# Designing a nanobody against an archaeal transcriptional regulator

The target was a transcriptional regulator from Archaea.

Target sequence: MPWDEISYTVASKTRKSVVLKLTVPRTPTFLANNLKINLANISRALTELEEKGIVECLTPDQRVGKIYSLTKKGNEVISTIKTMEET

Starting nanobody, numbered sequentially along the chain: QVQLVESGGGLVQPGGSLRLSCAASGSISSLNLVGWYRQAPGEQRESVASMFRNGKTDYADSVKGRFTISRDNAKNTVALQMNSLKPEDTAVYYCHAALIAGGKLYKYWGQGTQVTVSS

Predicted structure:
């Protein structure tokens, strides 16, 4: 299990919320509006998650409207968190 | 804060059985996951069997159908029944648990118990 990435994700409410929403590729603007979290915090969470290999930018050459998705590791992380929290 | 102590390891012939037990000092019913890992010399530690709080289990492909994880919340123990043992099962077996609380992941490990499968 990707314990370090699981720990990193649950340690931030914003990181966890972003990961849960990225089962479909999304822009930072969509995430900010949908989660009701300011864009700066969304952008910071995406950068942090990308550095850990949990998310990836599908459009790295764009300056605006970047599209993010979960990596294979990111899908494993969120699947495990969901199962651990089920009662 | 949770302490885990394994027992039941030993030497067994191929095709034999062993039952590992893990006693916990804290309540295991509140843990999000309990399970067993193993490590053979020169190998990375690998997950063998896990049980989530909701009762869902997960097994390594190499042990599926031969090993069974169980828990007894009243006795505060986790067990691994190991049947049809093979030399490849030789390793140190570790009891393991995980808890997500207050935005933190806590991991707990026992000290390990040796299992040796040899003719």

All structures and outcomes here come from computation, and no affinity was measured.

## The faces around target Trp3 and Met84

The first design combined L105I and K107Y in CDR3, and predicted affinity decreased. Binder Leu105 had rested against Trp3, Ile6 and Ser7 of the target's N-terminal helix, whereas isoleucine lost Trp3. Tyr107 kept the Trp3 packing of the old lysine and added hydrogen bonds to Ser7 and the Trp3 backbone, yet the starting nanobody remained the current lead.

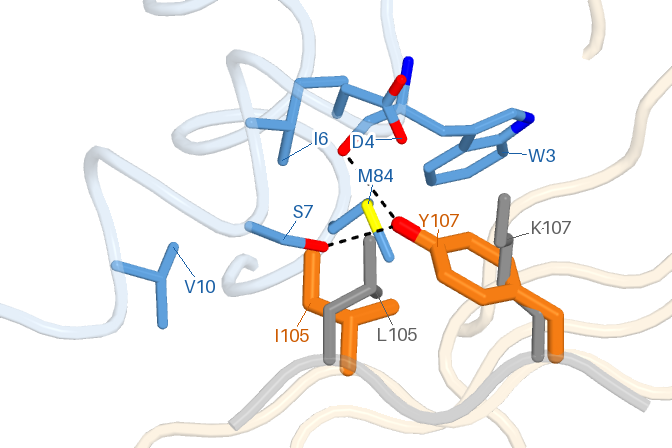
L105I and K107Y near target Trp3, Ile6 and Ser7, with old side chains gray, new ones orange and target residues blue. Here and below, any dashes link polar atoms that lie close in one sampled model; the description keeps to bonds found in a majority of the models.

With F52T in CDR2, predicted affinity decreased sharply. Binder Phe52 had covered target Met1, Thr83 and Met84, and the threonine variant could not be placed reliably. Flexible methionines pack well against aromatic rings, so a small polar residue probably left that surface poorly filled.

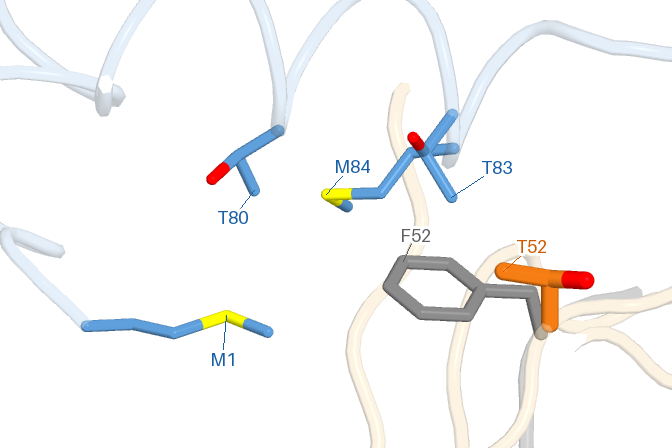
F52T beside target Met1, Thr83 and Met84.

The CDR3 swap I100W was expected to reduce affinity greatly. Ile100 had bridged target Val10 and Met84, which lie on separate helices. No dependable complex emerged with tryptophan, whose rigid double ring may have been too large for the space.

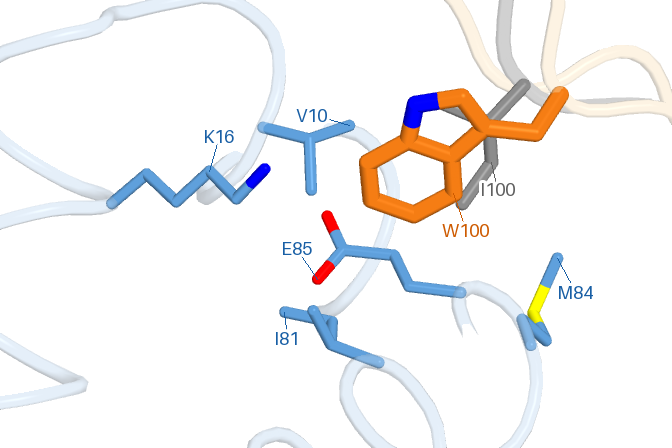
I100W near target Val10, Met84 and Glu85.

Predicted affinity decreased when L105I was tried alone. This time isoleucine kept leucine's contacts with target Trp3, Ile6 and Ser7 and also reached Val10, so the contacts did not explain the loss. Branching closer to the backbone may have fitted less well.

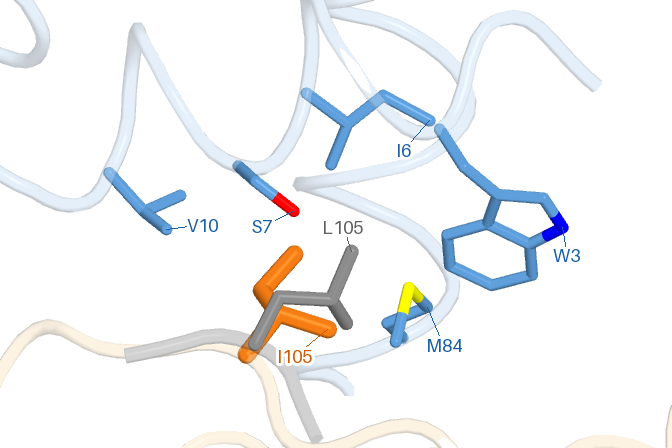
L105I against target Trp3, Ile6, Ser7 and Val10.

Pairing N32F in CDR1 with K104W in CDR3 brought a large decrease in predicted affinity. Binder Asn32 had lain against target Met84 and hydrogen-bonded to its backbone, while Lys104 only grazed Val10. Phenylalanine's side chain cannot form that bond, but with two swaps and no reliable pose, the cause stayed open.

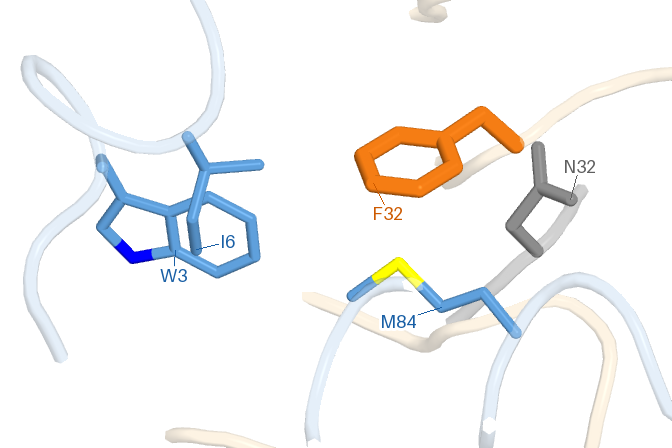
N32F near target Trp3, Ile6 and Met84.

F52K with A98P was expected to reduce affinity substantially. Lysine put a charge where the ring had met target Met1, Thr83 and Met84. Proline replaced a CDR3 alanine that sat against Trp3, and may have distorted the backbone. The binder's placement became uncertain, and either swap could have been responsible.

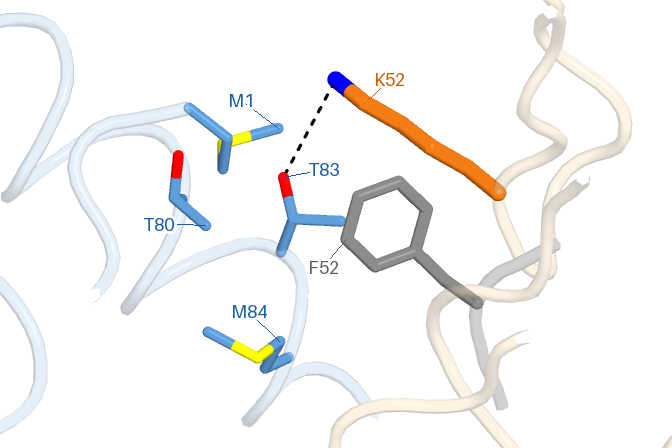
F52K beside target Met1, Thr83 and Met84.

The next design made L33I in CDR1 and I100V, and predicted affinity decreased. Position 33 kept target Trp3 but traded Met1 for Met84, while the shorter Val100 held Met84 and lost Val10. Binder Phe52 and Lys56 picked up Thr80 and Thr83, respectively, apparently without making up the difference.

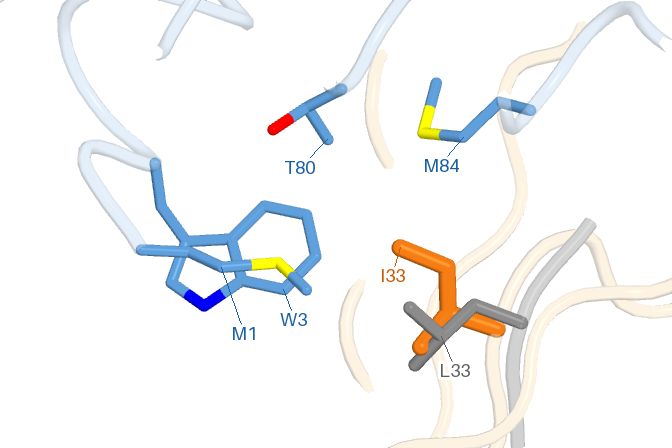
L33I among target Met1, Trp3 and Met84.

For F52E together with L105W, predicted affinity decreased steeply, and no trustworthy pose was found. Glutamate brought a charge to the site bordered by target Met1 and Met84. Tryptophan added bulk where leucine had fitted against Trp3, Ile6 and Ser7. Both were plausible mismatches.

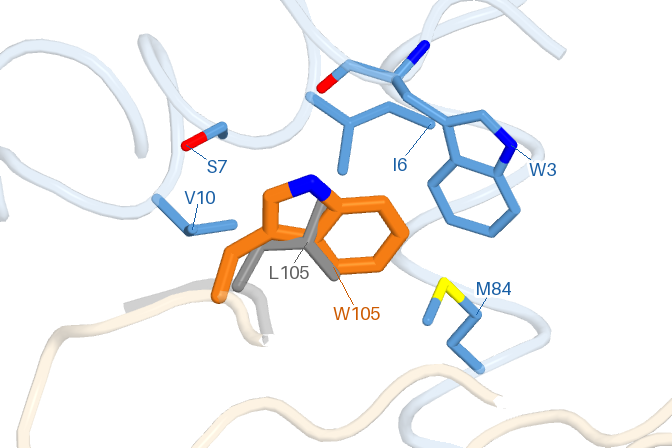
L105W laid onto the earlier design's pose, near target Trp3, Ile6 and Ser7.

L105K and K107S together were expected to reduce affinity by a wide margin. Both original side chains had leaned on target Trp3, and the variant had no well-defined position on the target. A charge at 105 and a much shorter chain at 107 probably stripped nonpolar cover from the ring. None of the swaps so far was kept.

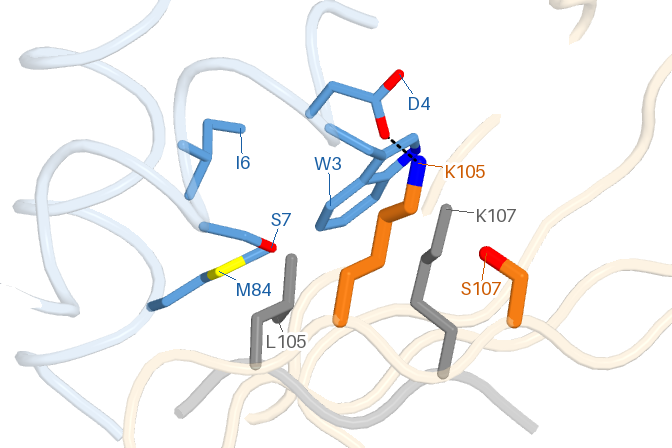
L105K and K107S around target Trp3, Ile6 and Ser7.

## The CDR3 tip and the surface near target Met1

With G102E and G103P, predicted affinity increased, and this design became the current lead. Binder Gly102 had lacked a steady contact, and Gly103 had only brushed target Val10 and Ala11. Glu102 now formed a salt bridge with target Lys16, although it also sat near the like-charged Glu85, and Pro103 packed against Ala11. Replacing two flexible glycines may also have steadied the loop. Neither swap could be credited alone.

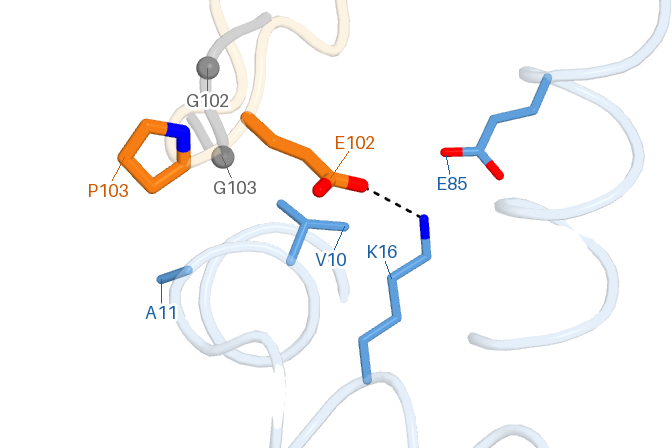
G102E and G103P near target Ala11, Lys16 and Glu85.

Adding D58W in CDR2 and H96V in CDR3 to the new lead decreased predicted affinity markedly. Trp58 reached target Met1 from a previously uninvolved position, but Val96 gave up histidine's packing on Trp3. Elsewhere, binder Tyr37 gained packing on Trp3 and Lys107 a salt bridge with Asp4, while Leu105 lost Ile6 and Ser7, and Asn54 stopped packing against Glu86. Such scattered changes suggested that the binder had shifted.

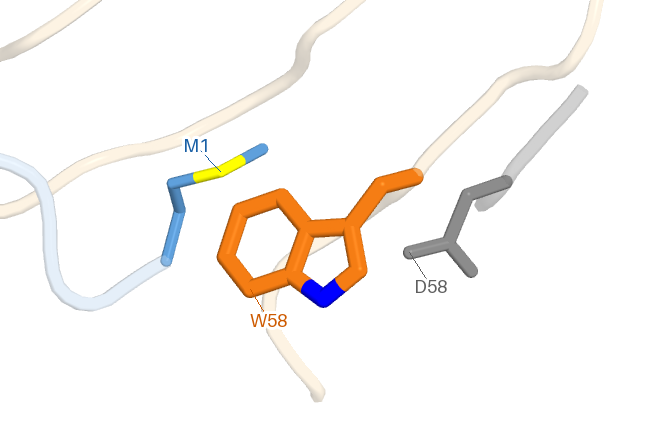
D58W beside target Met1.

S50G and F52N, both in CDR2, were expected to reduce affinity greatly, and left the complex poorly defined. Ser50 had made only glancing contact with target Met1, so losing the ring over Met1, Thr83 and Met84 seemed the likelier cause. That reading matched the earlier F52T result.

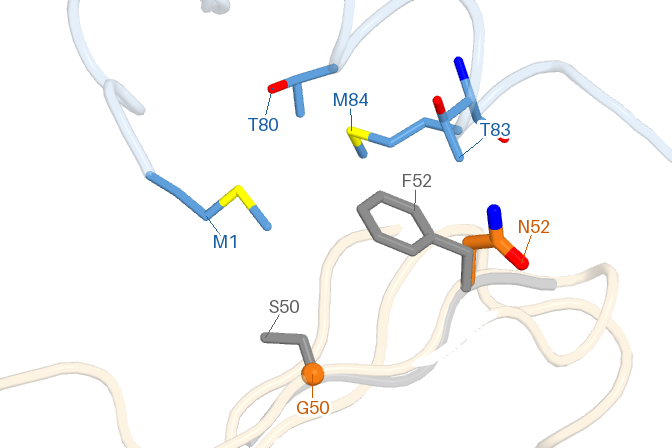
F52N and S50G laid onto the earlier design's pose, near target Met1, Thr83 and Met84.

Predicted affinity decreased with P103Y. Tyrosine kept proline's contact with target Ala11 and extended to Lys13, but binder Glu102 moved away from both its Lys16 partner and Glu85. Binder Phe52 also lost Met1. Proline may have been holding its neighbor in position for the salt bridge.

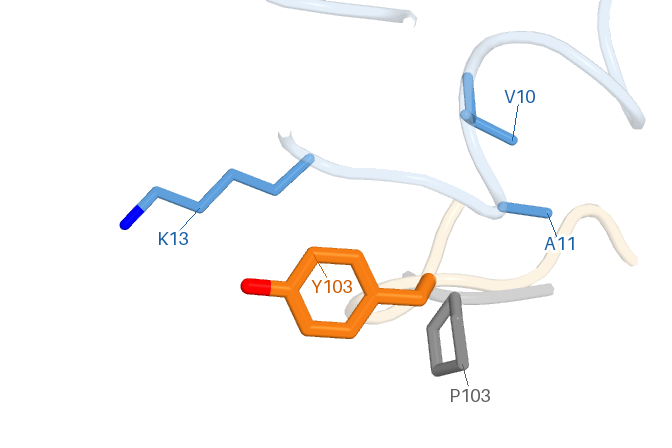
P103Y near target Ala11 and Lys13.

P103F was likewise expected to reduce affinity. Phenylalanine also touched target Ala11 and Lys13, and Glu102 again left Lys16 and Glu85. Since both rings behaved alike, aromatic bulk or the loss of proline's rigidity was a better explanation than tyrosine's hydroxyl. Pro103 stayed.

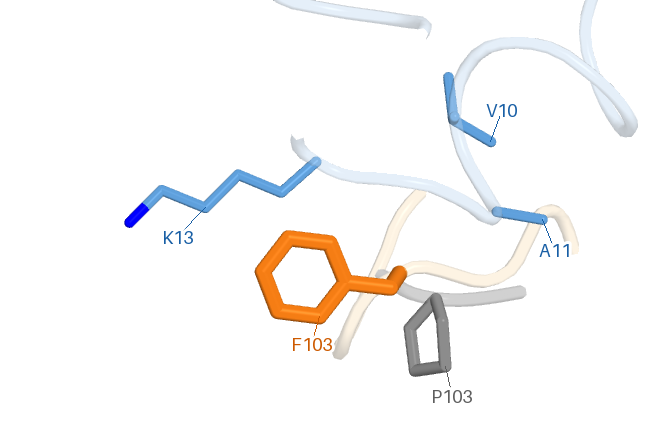
P103F near target Ala11 and Lys13.

## The target's C-terminal tail and the CDR3 contacts

N54R in CDR2 and K104R in CDR3 together increased predicted affinity, making this design the current lead. Binder Asn54 had packed against and hydrogen-bonded to target Glu86. The longer Arg54 gave up that bond but lay along Glu86 and Thr87, bonding to the Thr87 backbone. Its positive charge plausibly suited this acidic tail. Arg104, like lysine, just skimmed Val10, which pointed toward position 54 without isolating its effect.

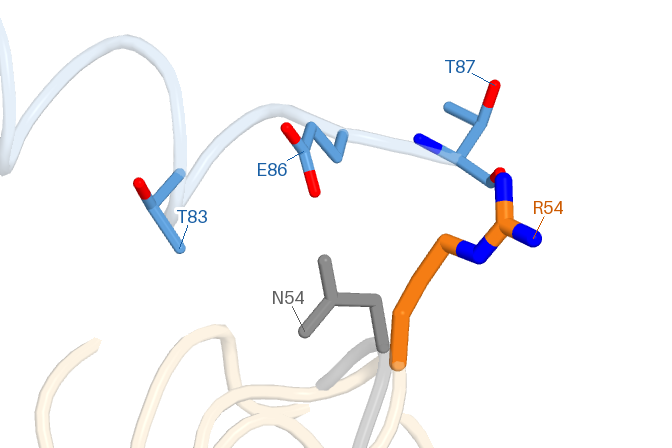
N54R alongside target Glu86 and Thr87.

When R53K in CDR2 was combined with P103Y, predicted affinity decreased. Binder Arg53 had hydrogen-bonded to the backbone of target Glu86, a residue that lysine scarcely reached. Tyr103 again touched Ala11 and Lys13, while Glu102 parted from Lys16 and Glu85. Because P103Y had already been unfavorable alone, the cost of R53K remained unclear, and neither swap was kept.

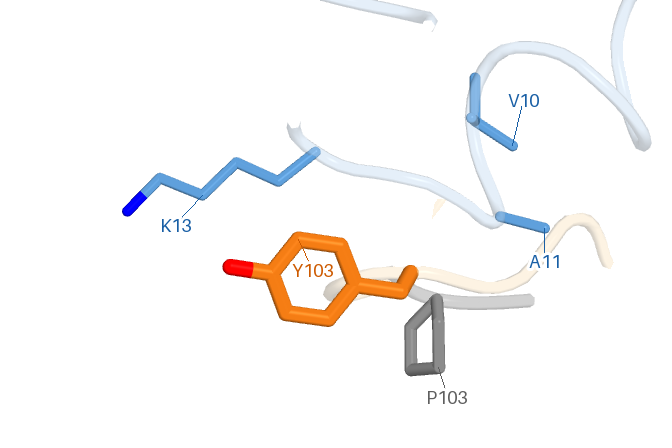
P103Y beside target Val10, Ala11 and Lys13.

The CDR3 swap K107R was expected to enhance affinity greatly, and it was kept. Both lysine and arginine packed against target Trp3, so the contacts alone did not account for the gain. Arginine's flat, charged guanidinium group can stack on a tryptophan ring, and may have made a better version of the same contact.

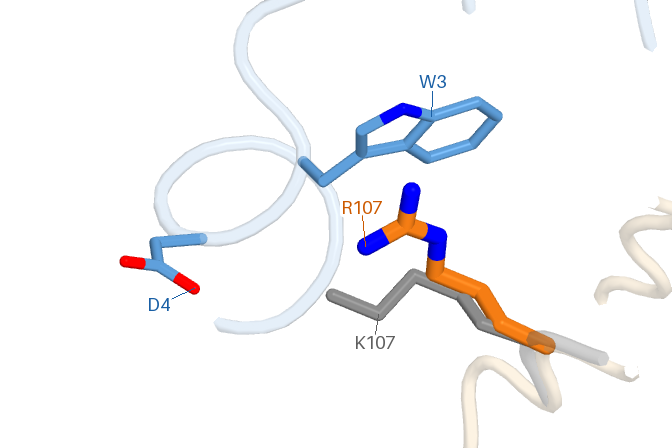
K107R near target Trp3 and Asp4.

## The whole interface

The best design carried N54R, G102E, G103P, K104R and K107R. Its predicted affinity was far above that of the starting nanobody, and its interface was modelled with confidence.

Final sequence: QVQLVESGGGLVQPGGSLRLSCAASGSISSLNLVGWYRQAPGEQRESVASMFRRGKTDYADSVKGRFTISRDNAKNTVALQMNSLKPEDTAVYYCHAALIAEPRLYRYWGQGTQVTVSS

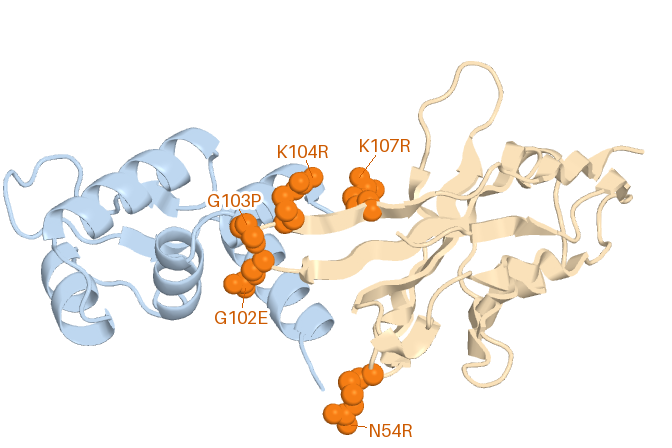
The final complex, with the target pale blue, the binder pale orange and side chains that differ from the start as orange spheres.

The predictions favored close cover of two nonpolar target residues, Trp3 and Met84. Trp3 was surrounded by binder Leu33, His96, Ala98, Leu105 and Arg107, with a hydrogen bond from framework Tyr37. Arginine was clearly preferred to lysine at 107, and leucine to isoleucine at 105. Met84 was served by the aromatic Phe52, the medium-sized aliphatic Ile100 and the backbone hydrogen bond from Asn32.

At the edges, the favored designs placed an acidic residue at 102 opposite target Lys16, a compact proline at 103 against Ala11, and a long basic residue at 54 along the Glu86 and Thr87 tail. Each of these arrived as part of a paired swap.

The predictions argued against small polar or charged replacements for Phe52, tryptophan at 100, aromatic rings at 103, and designs that thinned the packing around Trp3. Extra contacts repeatedly failed to raise predicted affinity when they came at the expense of existing ones.